# Shaping a nanobody against a Clostridium membrane protein

A histidine set among acidic residues and tyrosines marks a helical stretch of the target, a membrane protein from Clostridium. The sequence used here may represent just one domain.

Target sequence: MNQDEFLKILEKGLQGFSTDEKREILYDYEEHFCLGKENGKTTNEIIEELGNPLDIAKHYKSNRIAAINENPKNNYRENANSQNLNNNYIMI

Starting nanobody: QVQLQESGGGTVQPGGSLKLSCSAAPEIANIIGAVGWFRQAPGQEREFVAGILWLRGSTYYADSVKGRFTISRDNAMNAVYLQMNSVKAEDTAVYYCAASPLLAFSPREEKYAYWGQGTQVTVSS

Here is the predicted structure of the unmutated complex.
């Protein structure tokens, strides 16, 4: 499996997410591949380290995780340094 | 309430070594996908240092620390370590541990939902 196939499978698994949410998630993974290659890893090594893209998609769906930071300056919720666990990770 | 706690900071001579630890509270240990170390020197923006995927253990480094720093995870302890070797004056900073529920690694601090309070590392010449 190559990087494009990985990302297509991940995108398919993100059924129910908005177009913008999918784009942000896929860009996070594109960035991860780029950083892995800059760290001397092959595409196959990166895919093995990430695991099955459908399992990744299930993780996002179970927790309803969007991109953590849609507004960098306004993303510091009260939970940044003195946190309350009121489903903060779901709002990411 | 503290969810991530750094320890191991202190003063070290140039060329020396120091090991930082980051412990995750049990409440968040099951939802962590990635852990990163960041640092902030006085008057500077916070910058990425090293990261690790929580379950699979894959590691990533900023160019400025490659070959000198090693990030690792202890499966039994819910802890992440940063081994700092061959330290330089420019490594002087407050070091922060941060955690993300995402299964991908990111060097961008805005992707991290949980942050420790920081531990000071001072490289004195």
């Amino acid at each position: 499996m190559n990087q494009d196939e990985f990302l297509k499978i991940l995108e398919k698994g993100l059924q129910g997410f908005s177009t913008d949410e999918k784009r942000e998630i896929l860009y996070d993974y594109e960035e991860h591949f780029c950083l892995g290659k800059e760290n001397g890893k092959t595409t196959n090594e990166i895919i093995e380290e990430l695991g099955n893209p459908l399992d990744i998609a299930k993780h996002y769906k179970s927790n309803r995780i969007a991109a953590i930071n849609e507004n960098p300056k306004n993303n510091y919720r009260e939970n940044a340094n003195s946190q309350n666990l009121n489903n903060n990770y779901i709002m990411i | 309430q503290v969810q991530l706690q750094e320890s191991g900071g202190g003063t070290v001579q140039p060329g020396g070594s120091l090991k930082l630890s980051c412990s995750a509270a049990p409440e968040i240990a099951n939802i962590i996908g990635a852990v990163g170390w960041f640092r902030q020197a006085p008057g500077q923006e916070r910058e990425f240092v090293a990261g690790i995927l929580w379950l699979r253990g894959s590691t990533y480094y900023a160019d400025s620390v490659k070959g000198r720093f090693t990030i690792s995870r202890d499966n039994a302890m819910n802890a992440v370590y940063l081994q700092m070797n061959s330290v330089k004056a420019e490594d002087t900073a407050v070091y922060y541990c941060a955690a993300s529920p995402l299964l991908a690694f990111s060097p961008r601090e805005e992707k991290y939902a949980y942050w420790g309070q920081g531990t000071q590392v001072t490289v004195s010449s």

All structures and binding outcomes here are computed, not measured in experiments. Residues are numbered sequentially along each chain, without an antibody numbering scheme. Each round alters the current lead, the best design so far, beginning with a nanobody that has no reliably predicted position on the target.

## Round 1: S106D

Binder S106, in the CDR3 loop, becomes aspartate; the serine's contacts are unknown. The change is expected to hurt, and the starting design stays. The variant cannot be placed reliably either, so no contact explains the cost of the added negative charge.

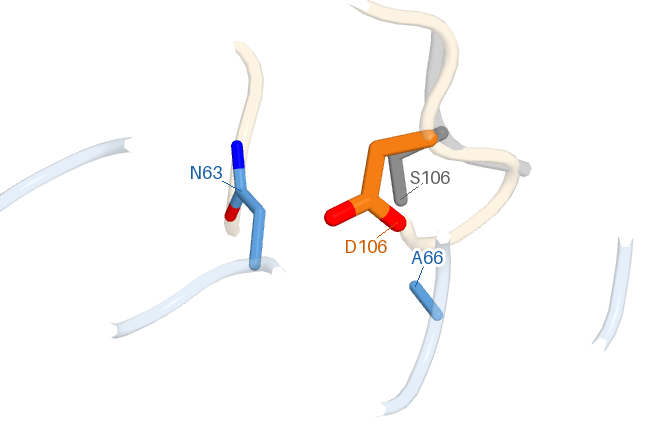
S106D near target N63 and A66, with the old binder laid onto the new pose, the old side chain gray, the new one orange and target residues blue. Dashes in these pictures mark polar contacts in a single prediction; the text goes by what most predictions agree on, which may be fewer bonds.

## Round 2: L103K

Lysine replaces binder L103, another CDR3 residue with no established partners. The variant ranks about the same and is not adopted. Its position remains uncertain, leaving no structural basis for comparing the hydrophobic and charged side chains.

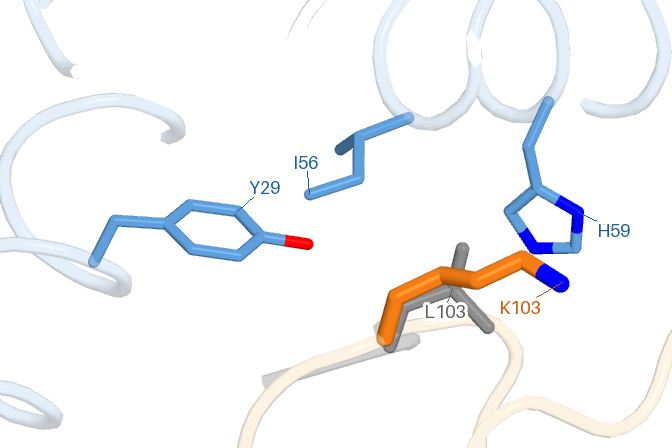
L103K with target Y29, I56 and H59.

## Round 3: I31R/P101G/L102Y/A104R

Binder I31 in CDR1 and A104 in CDR3 become arginines, while P101 becomes glycine and L102 tyrosine. None has known contacts. The combination is expected to enhance affinity and becomes the current lead.

A defined interface now emerges. Binder R104 lies against target D28, Y29 and H32, forming a salt bridge with D28, while R31 meets target N63 and pairs with E70. Y102 rests on target I25 and Y60, and G101 grazes target H59 and Y60. Charge pairing, aromatic packing and a freer backbone may all contribute, but this round cannot separate them.

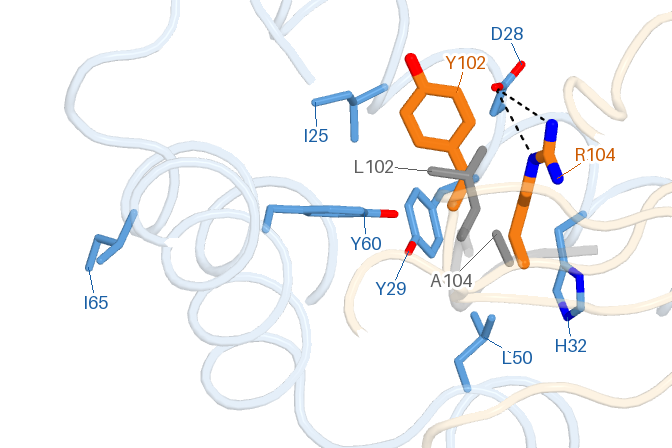
A104R and L102Y with target residues including I25, D28, Y29, H32 and Y60.

## Round 4: L55I

In CDR2, binder L55 lightly touches target L50, G51, D55 and I56. Changing it to isoleucine is expected to reduce affinity, so leucine stays. The variant has no dependable placement. Branching nearer the backbone may disturb the loop, though such faint contacts do not explain the result.

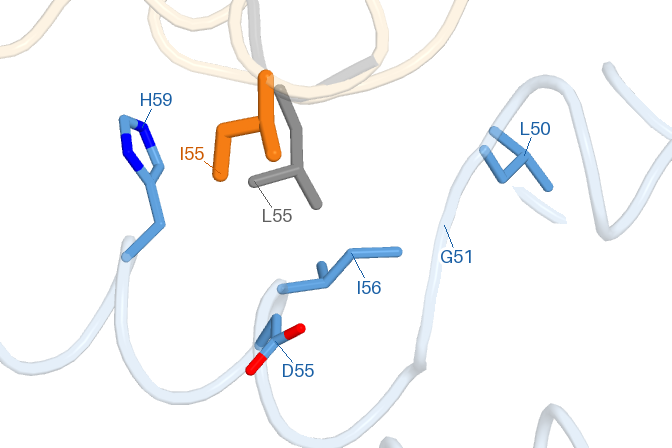
L55I laid onto the earlier design's pose, near target L50, G51, D55 and I56.

## Round 5: Y60K

Binder Y60 in CDR2, which lies against target H32 and E49 and hydrogen-bonds to E49, becomes lysine. This design ranks worse and is dropped. No clear binding mode remains. Although lysine could in principle pair with glutamate, it probably cannot replace the ring's broad packing surface.

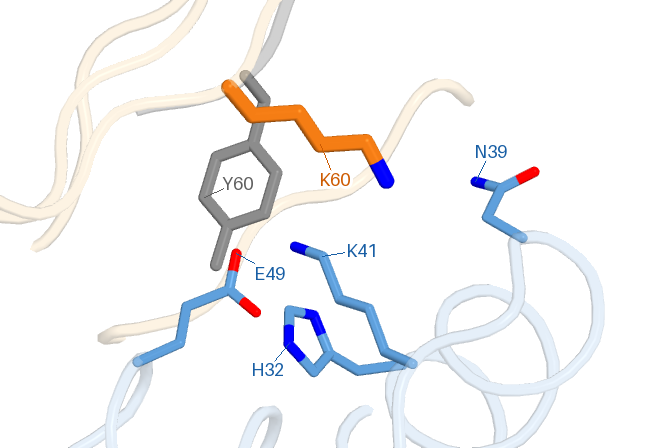
Binder Y60K with target H32, N39, K41 and E49.

## Round 6: S58T/P107V

Threonine replaces binder S58 in CDR2, which touches target E49 and hydrogen-bonds to its backbone. Valine replaces P107 in CDR3, which rests on target L35. The pair is expected to hurt, and the current lead stands. The new contacts are uncertain; crowding by the added methyl group or loss of proline's rigidity could be responsible.

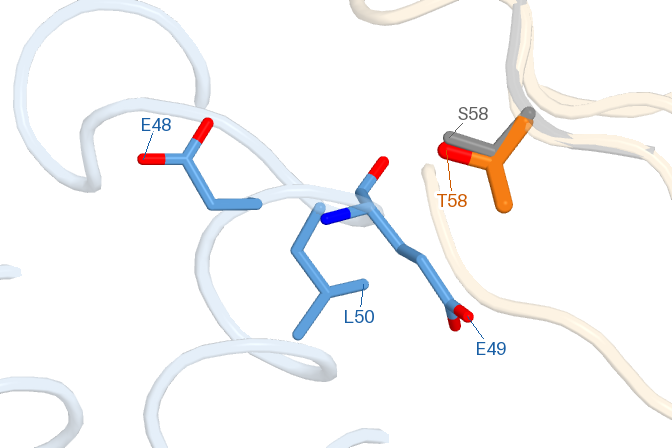
S58T laid onto the earlier design's pose, beside target E48, E49 and L50.

## Round 7: R104P

Binder R104, salt-bridged to target D28 and lying along Y29 and H32, becomes proline. The variant ranks worse, so arginine remains. The prediction no longer settles on an interface. Proline lacks arginine's charge and reach, a likely cause, and may also constrain CDR3 unfavorably.

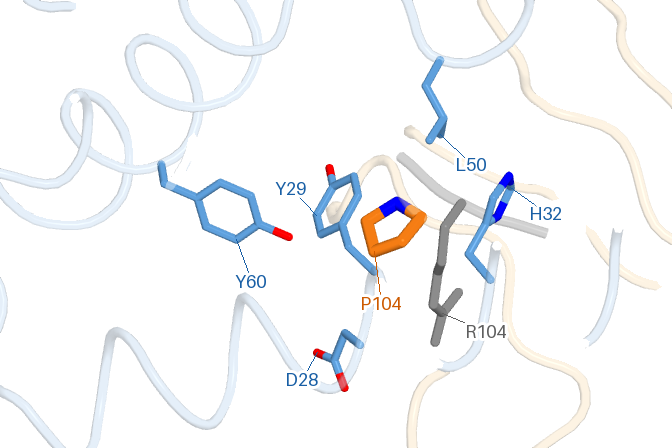
R104P with target residues including D28, Y29 and H32.

## Round 8: L103N/R104A

Binder L103 contacts target I56 and H59, and its backbone hydrogen-bonds to target Y29 and Y60. It becomes asparagine, while R104, the partner of target D28, becomes alanine. These changes are expected to reduce affinity and are discarded. The complex is poorly defined, perhaps because a hydrophobic side chain and a salt bridge disappear together.

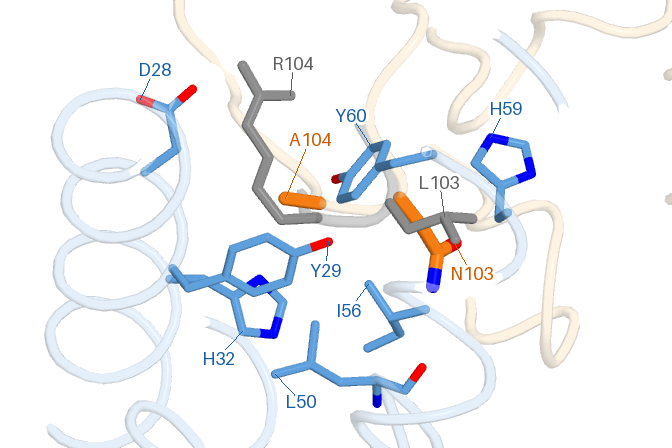
L103N/R104A laid onto the earlier design's pose, near target D28, Y29, H32, I56 and H59.

## Round 9: R104A/F105Y

Alanine replaces binder R104, which faces target D28, Y29 and H32. Tyrosine replaces neighboring F105, whose backbone hydrogen-bonds to target H32. The design ranks worse and is set aside. With no trustworthy arrangement to inspect, the added hydroxyl cannot be judged apart from the missing arginine.

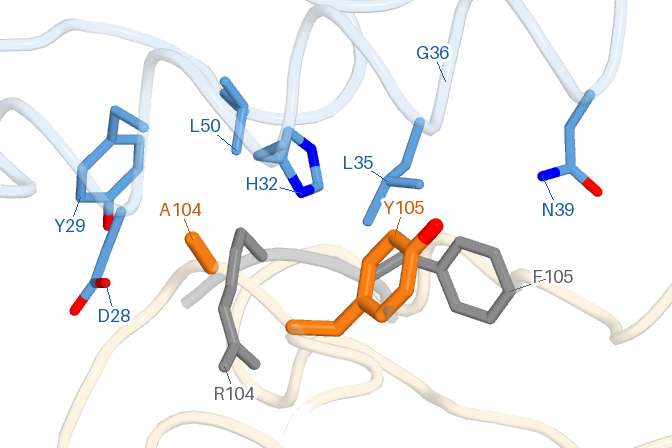
R104A/F105Y with target residues including D28, Y29, H32 and L35.

## Round 10: G33R/R108P

Binder G33 in CDR1, just brushing target H59, becomes arginine. R108 in CDR3, salt-bridged to target E31, becomes proline. The combination ranks far worse, leaving the current lead in place. Its binding position is unresolved. Arginine may be too bulky for the glycine's space, while proline removes a charge pair and restricts the backbone; either change could dominate.

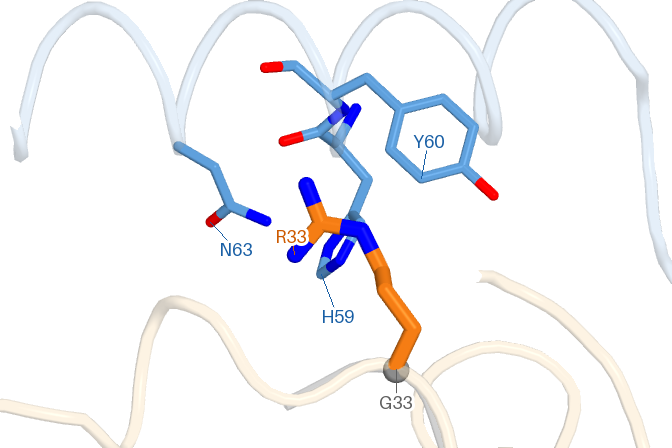
G33R laid onto the earlier design's pose, near target H59, Y60 and N63.

## Round 11: R104A

Binder R104 alone becomes alanine, trimming the side chain that meets target D28, Y29 and H32. This is expected to hurt, and arginine is retained. The variant loses its well-defined placement. Because this reverses a single change from round 3, it shows that R104 itself contributes in the prediction, probably through both charge and packing.

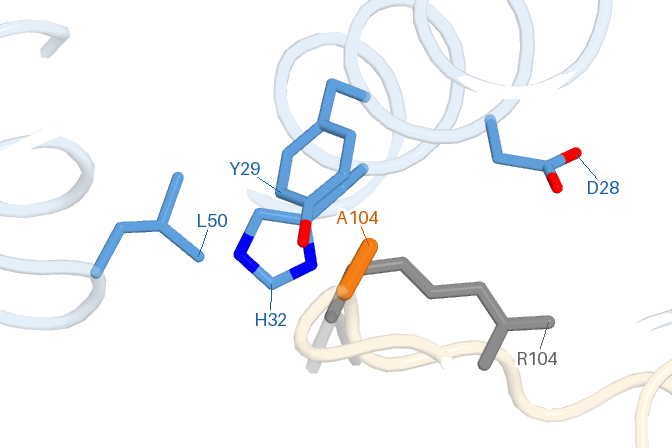
R104A with target D28, Y29, H32 and L50.

## Round 12: R31N/S106T

Binder R31, touching target N63 and salt-bridged to E70, becomes asparagine. S106, which has no consistent target partner, becomes threonine. Together they are expected to help, and both enter the current lead.

The nanobody shifts, with N31 still against target N63 and T106 grazing target E31. The salt bridge to E70 thus appears dispensable, but the new contacts do not reveal which change brings the gain.

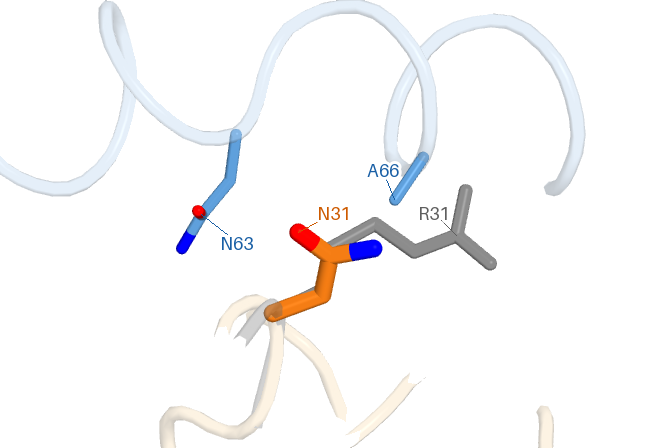
R31N near target N63 and A66, with the old binder laid onto the new pose.

## Round 13: Y102V/R104A

Valine replaces binder Y102, which rests on target I25 and Y60, and alanine replaces R104, which pairs with target D28. The changes are expected to reduce affinity sharply and are rejected.

In a shifted pose, V102 only skims target D28, Y29 and Y60, while A104 meets Y29 and H32 without a salt bridge. Binder N31 leaves target N63, and S58 loses its hydrogen bond to target E49. Binder Y60 exchanges packing against target E49 for N39 and K41 and gains a hydrogen bond to H32. Shrinking both CDR3 side chains seems to unsettle the wider interface.

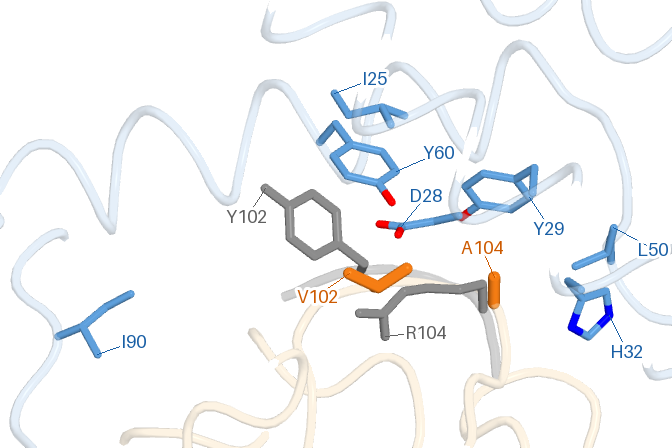
Y102V/R104A with target residues including I25, D28, Y29, H32 and Y60.

## Round 14: S58R

Binder S58, which sits against target E49 and hydrogen-bonds to its backbone, becomes arginine. The variant ranks far worse, and serine stays. No reliable complex is predicted. This close approach probably needs a small residue more than a complementary charge, a reading also consistent with threonine in round 6.

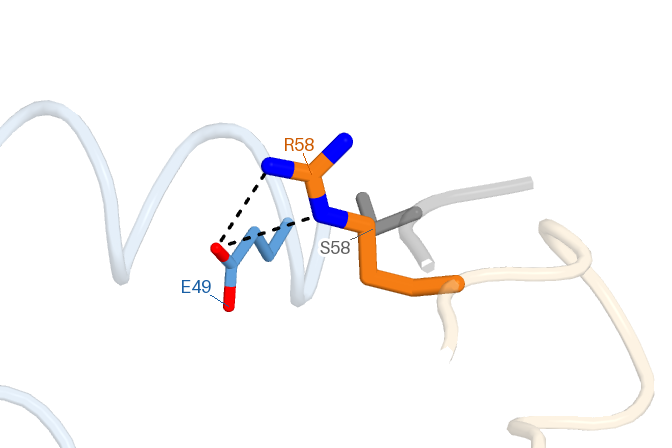
S58R beside target E49.

## Round 15: L55D

Aspartate replaces binder L55, which makes glancing contact with target L50, G51, D55 and I56. The change is expected to enhance affinity greatly, and the variant becomes the current lead.

The nanobody adopts a different pose, in which its new aspartate has no persistent target contact, so direct interactions do not explain the gain. Since isoleucine ranks worse here, one possibility is that CDR2 sits better with a polar residue facing solvent.

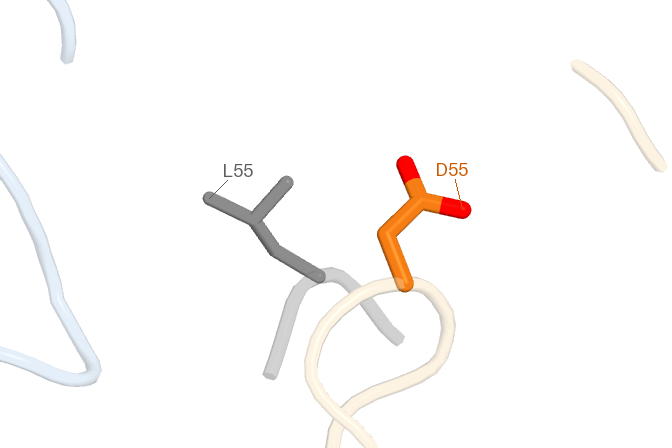
L55D with the old binder laid onto the new pose and no target residue close enough to draw.

## Round 16: R56N/G101P/Y102L/T106S

In CDR2, binder R56 touches target E49 and hydrogen-bonds to its backbone. In CDR3, G101 brushes target H59, Y102 lies on target H59 and Y60 and hydrogen-bonds to N63, and T106 both touches and hydrogen-bonds to target E31. They become asparagine, proline, leucine and serine, respectively. The set ranks worse and is not carried forward.

N56 and S106 keep the hydrogen bonds but lose the packing, whereas L102 keeps the packing but loses the hydrogen bond. P101 gains a backbone hydrogen bond to target H59 and contact with M91. Elsewhere, binder F105 loses its backbone-to-backbone bond with target H32. The scattered losses plausibly outweigh the gains, with no single change identifiable as the cause.

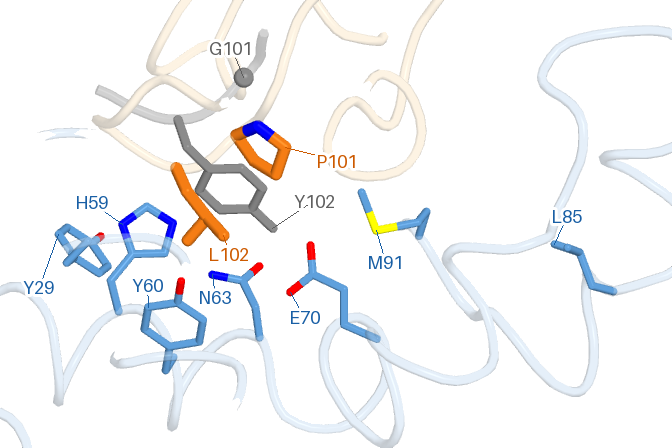
Y102L and G101P with target residues including H59, Y60, N63 and M91.

## Round 17: F105L

Binder F105, whose backbone hydrogen-bonds to target H32, including to that residue's backbone, becomes leucine. The change is expected to help and is kept.

L105 still bonds to H32 through its own backbone, although the backbone-to-backbone link is gone. Binder L53 now reaches target H32, and R56 settles against target E48. The smaller side chain may let CDR2 approach more closely.

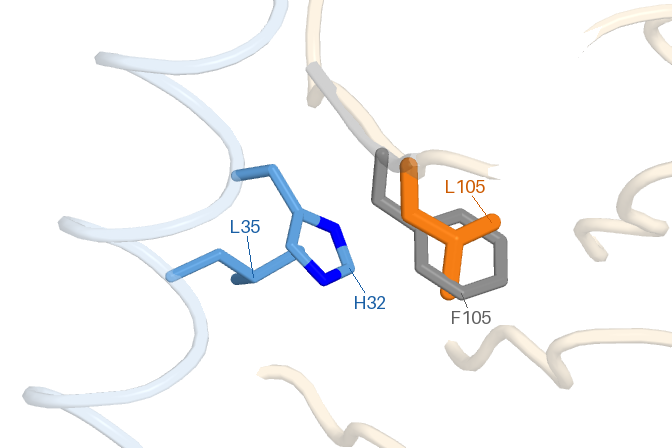
F105L with target H32 and L35.

## The resulting design

The best design overall is the lead from round 17, carrying I31N/L55D/P101G/L102Y/A104R/F105L/S106T. It ranks far better than the starting nanobody, and its interface is predicted with confidence.

Final sequence: QVQLQESGGGTVQPGGSLKLSCSAAPEIANNIGAVGWFRQAPGQEREFVAGILWDRGSTYYADSVKGRFTISRDNAMNAVYLQMNSVKAEDTAVYYCAASGYLRLTPREEKYAYWGQGTQVTVSS

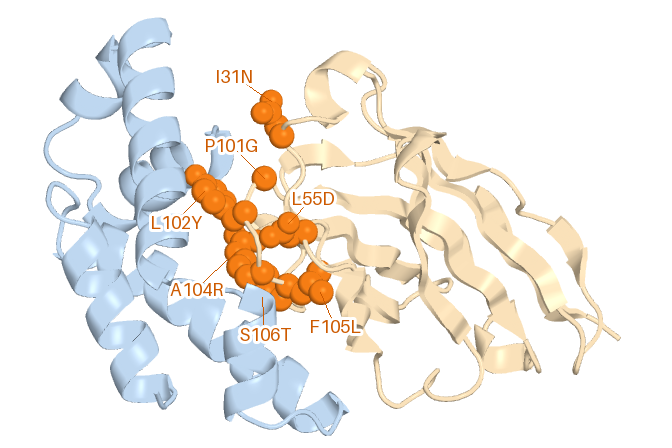
The whole final complex, with the target pale blue, the binder pale orange and side chains that differ from the start as orange spheres.

## What this target wants from a binder

The predictions favor a positively charged CDR3 facing the target's acidic helix. The clearest case is arginine at binder position 104, which pairs with target D28 and lies along Y29 and H32. Binder R108 forms salt bridges with target D28 and E31, and K111 with E24 and D28, though neither is tested alone. Tyrosine at 102, against target H59, Y60 and N63, and threonine at 106, against target E31, have support only from combined changes.

Around target H32, the predictions favor tyrosine over lysine at binder position 60 and leucine over phenylalanine at 105. The binder's CDR2 also does best with a small serine at 58, beside target E49, and aspartate at 55, while R56 pairs with target E48. Framework residues extend the modelled interface, with F48 on target L35 and both Y61 and K66 at target N39.

The predictions argue against removing the arginine at 104, placing bulk at 58, using leucine or isoleucine at 55, and combining G33R with R108P. They also discourage adding positive charge merely because an acidic residue is near: both Y60K and S58R replace partners of target E49, and both are expected to reduce affinity.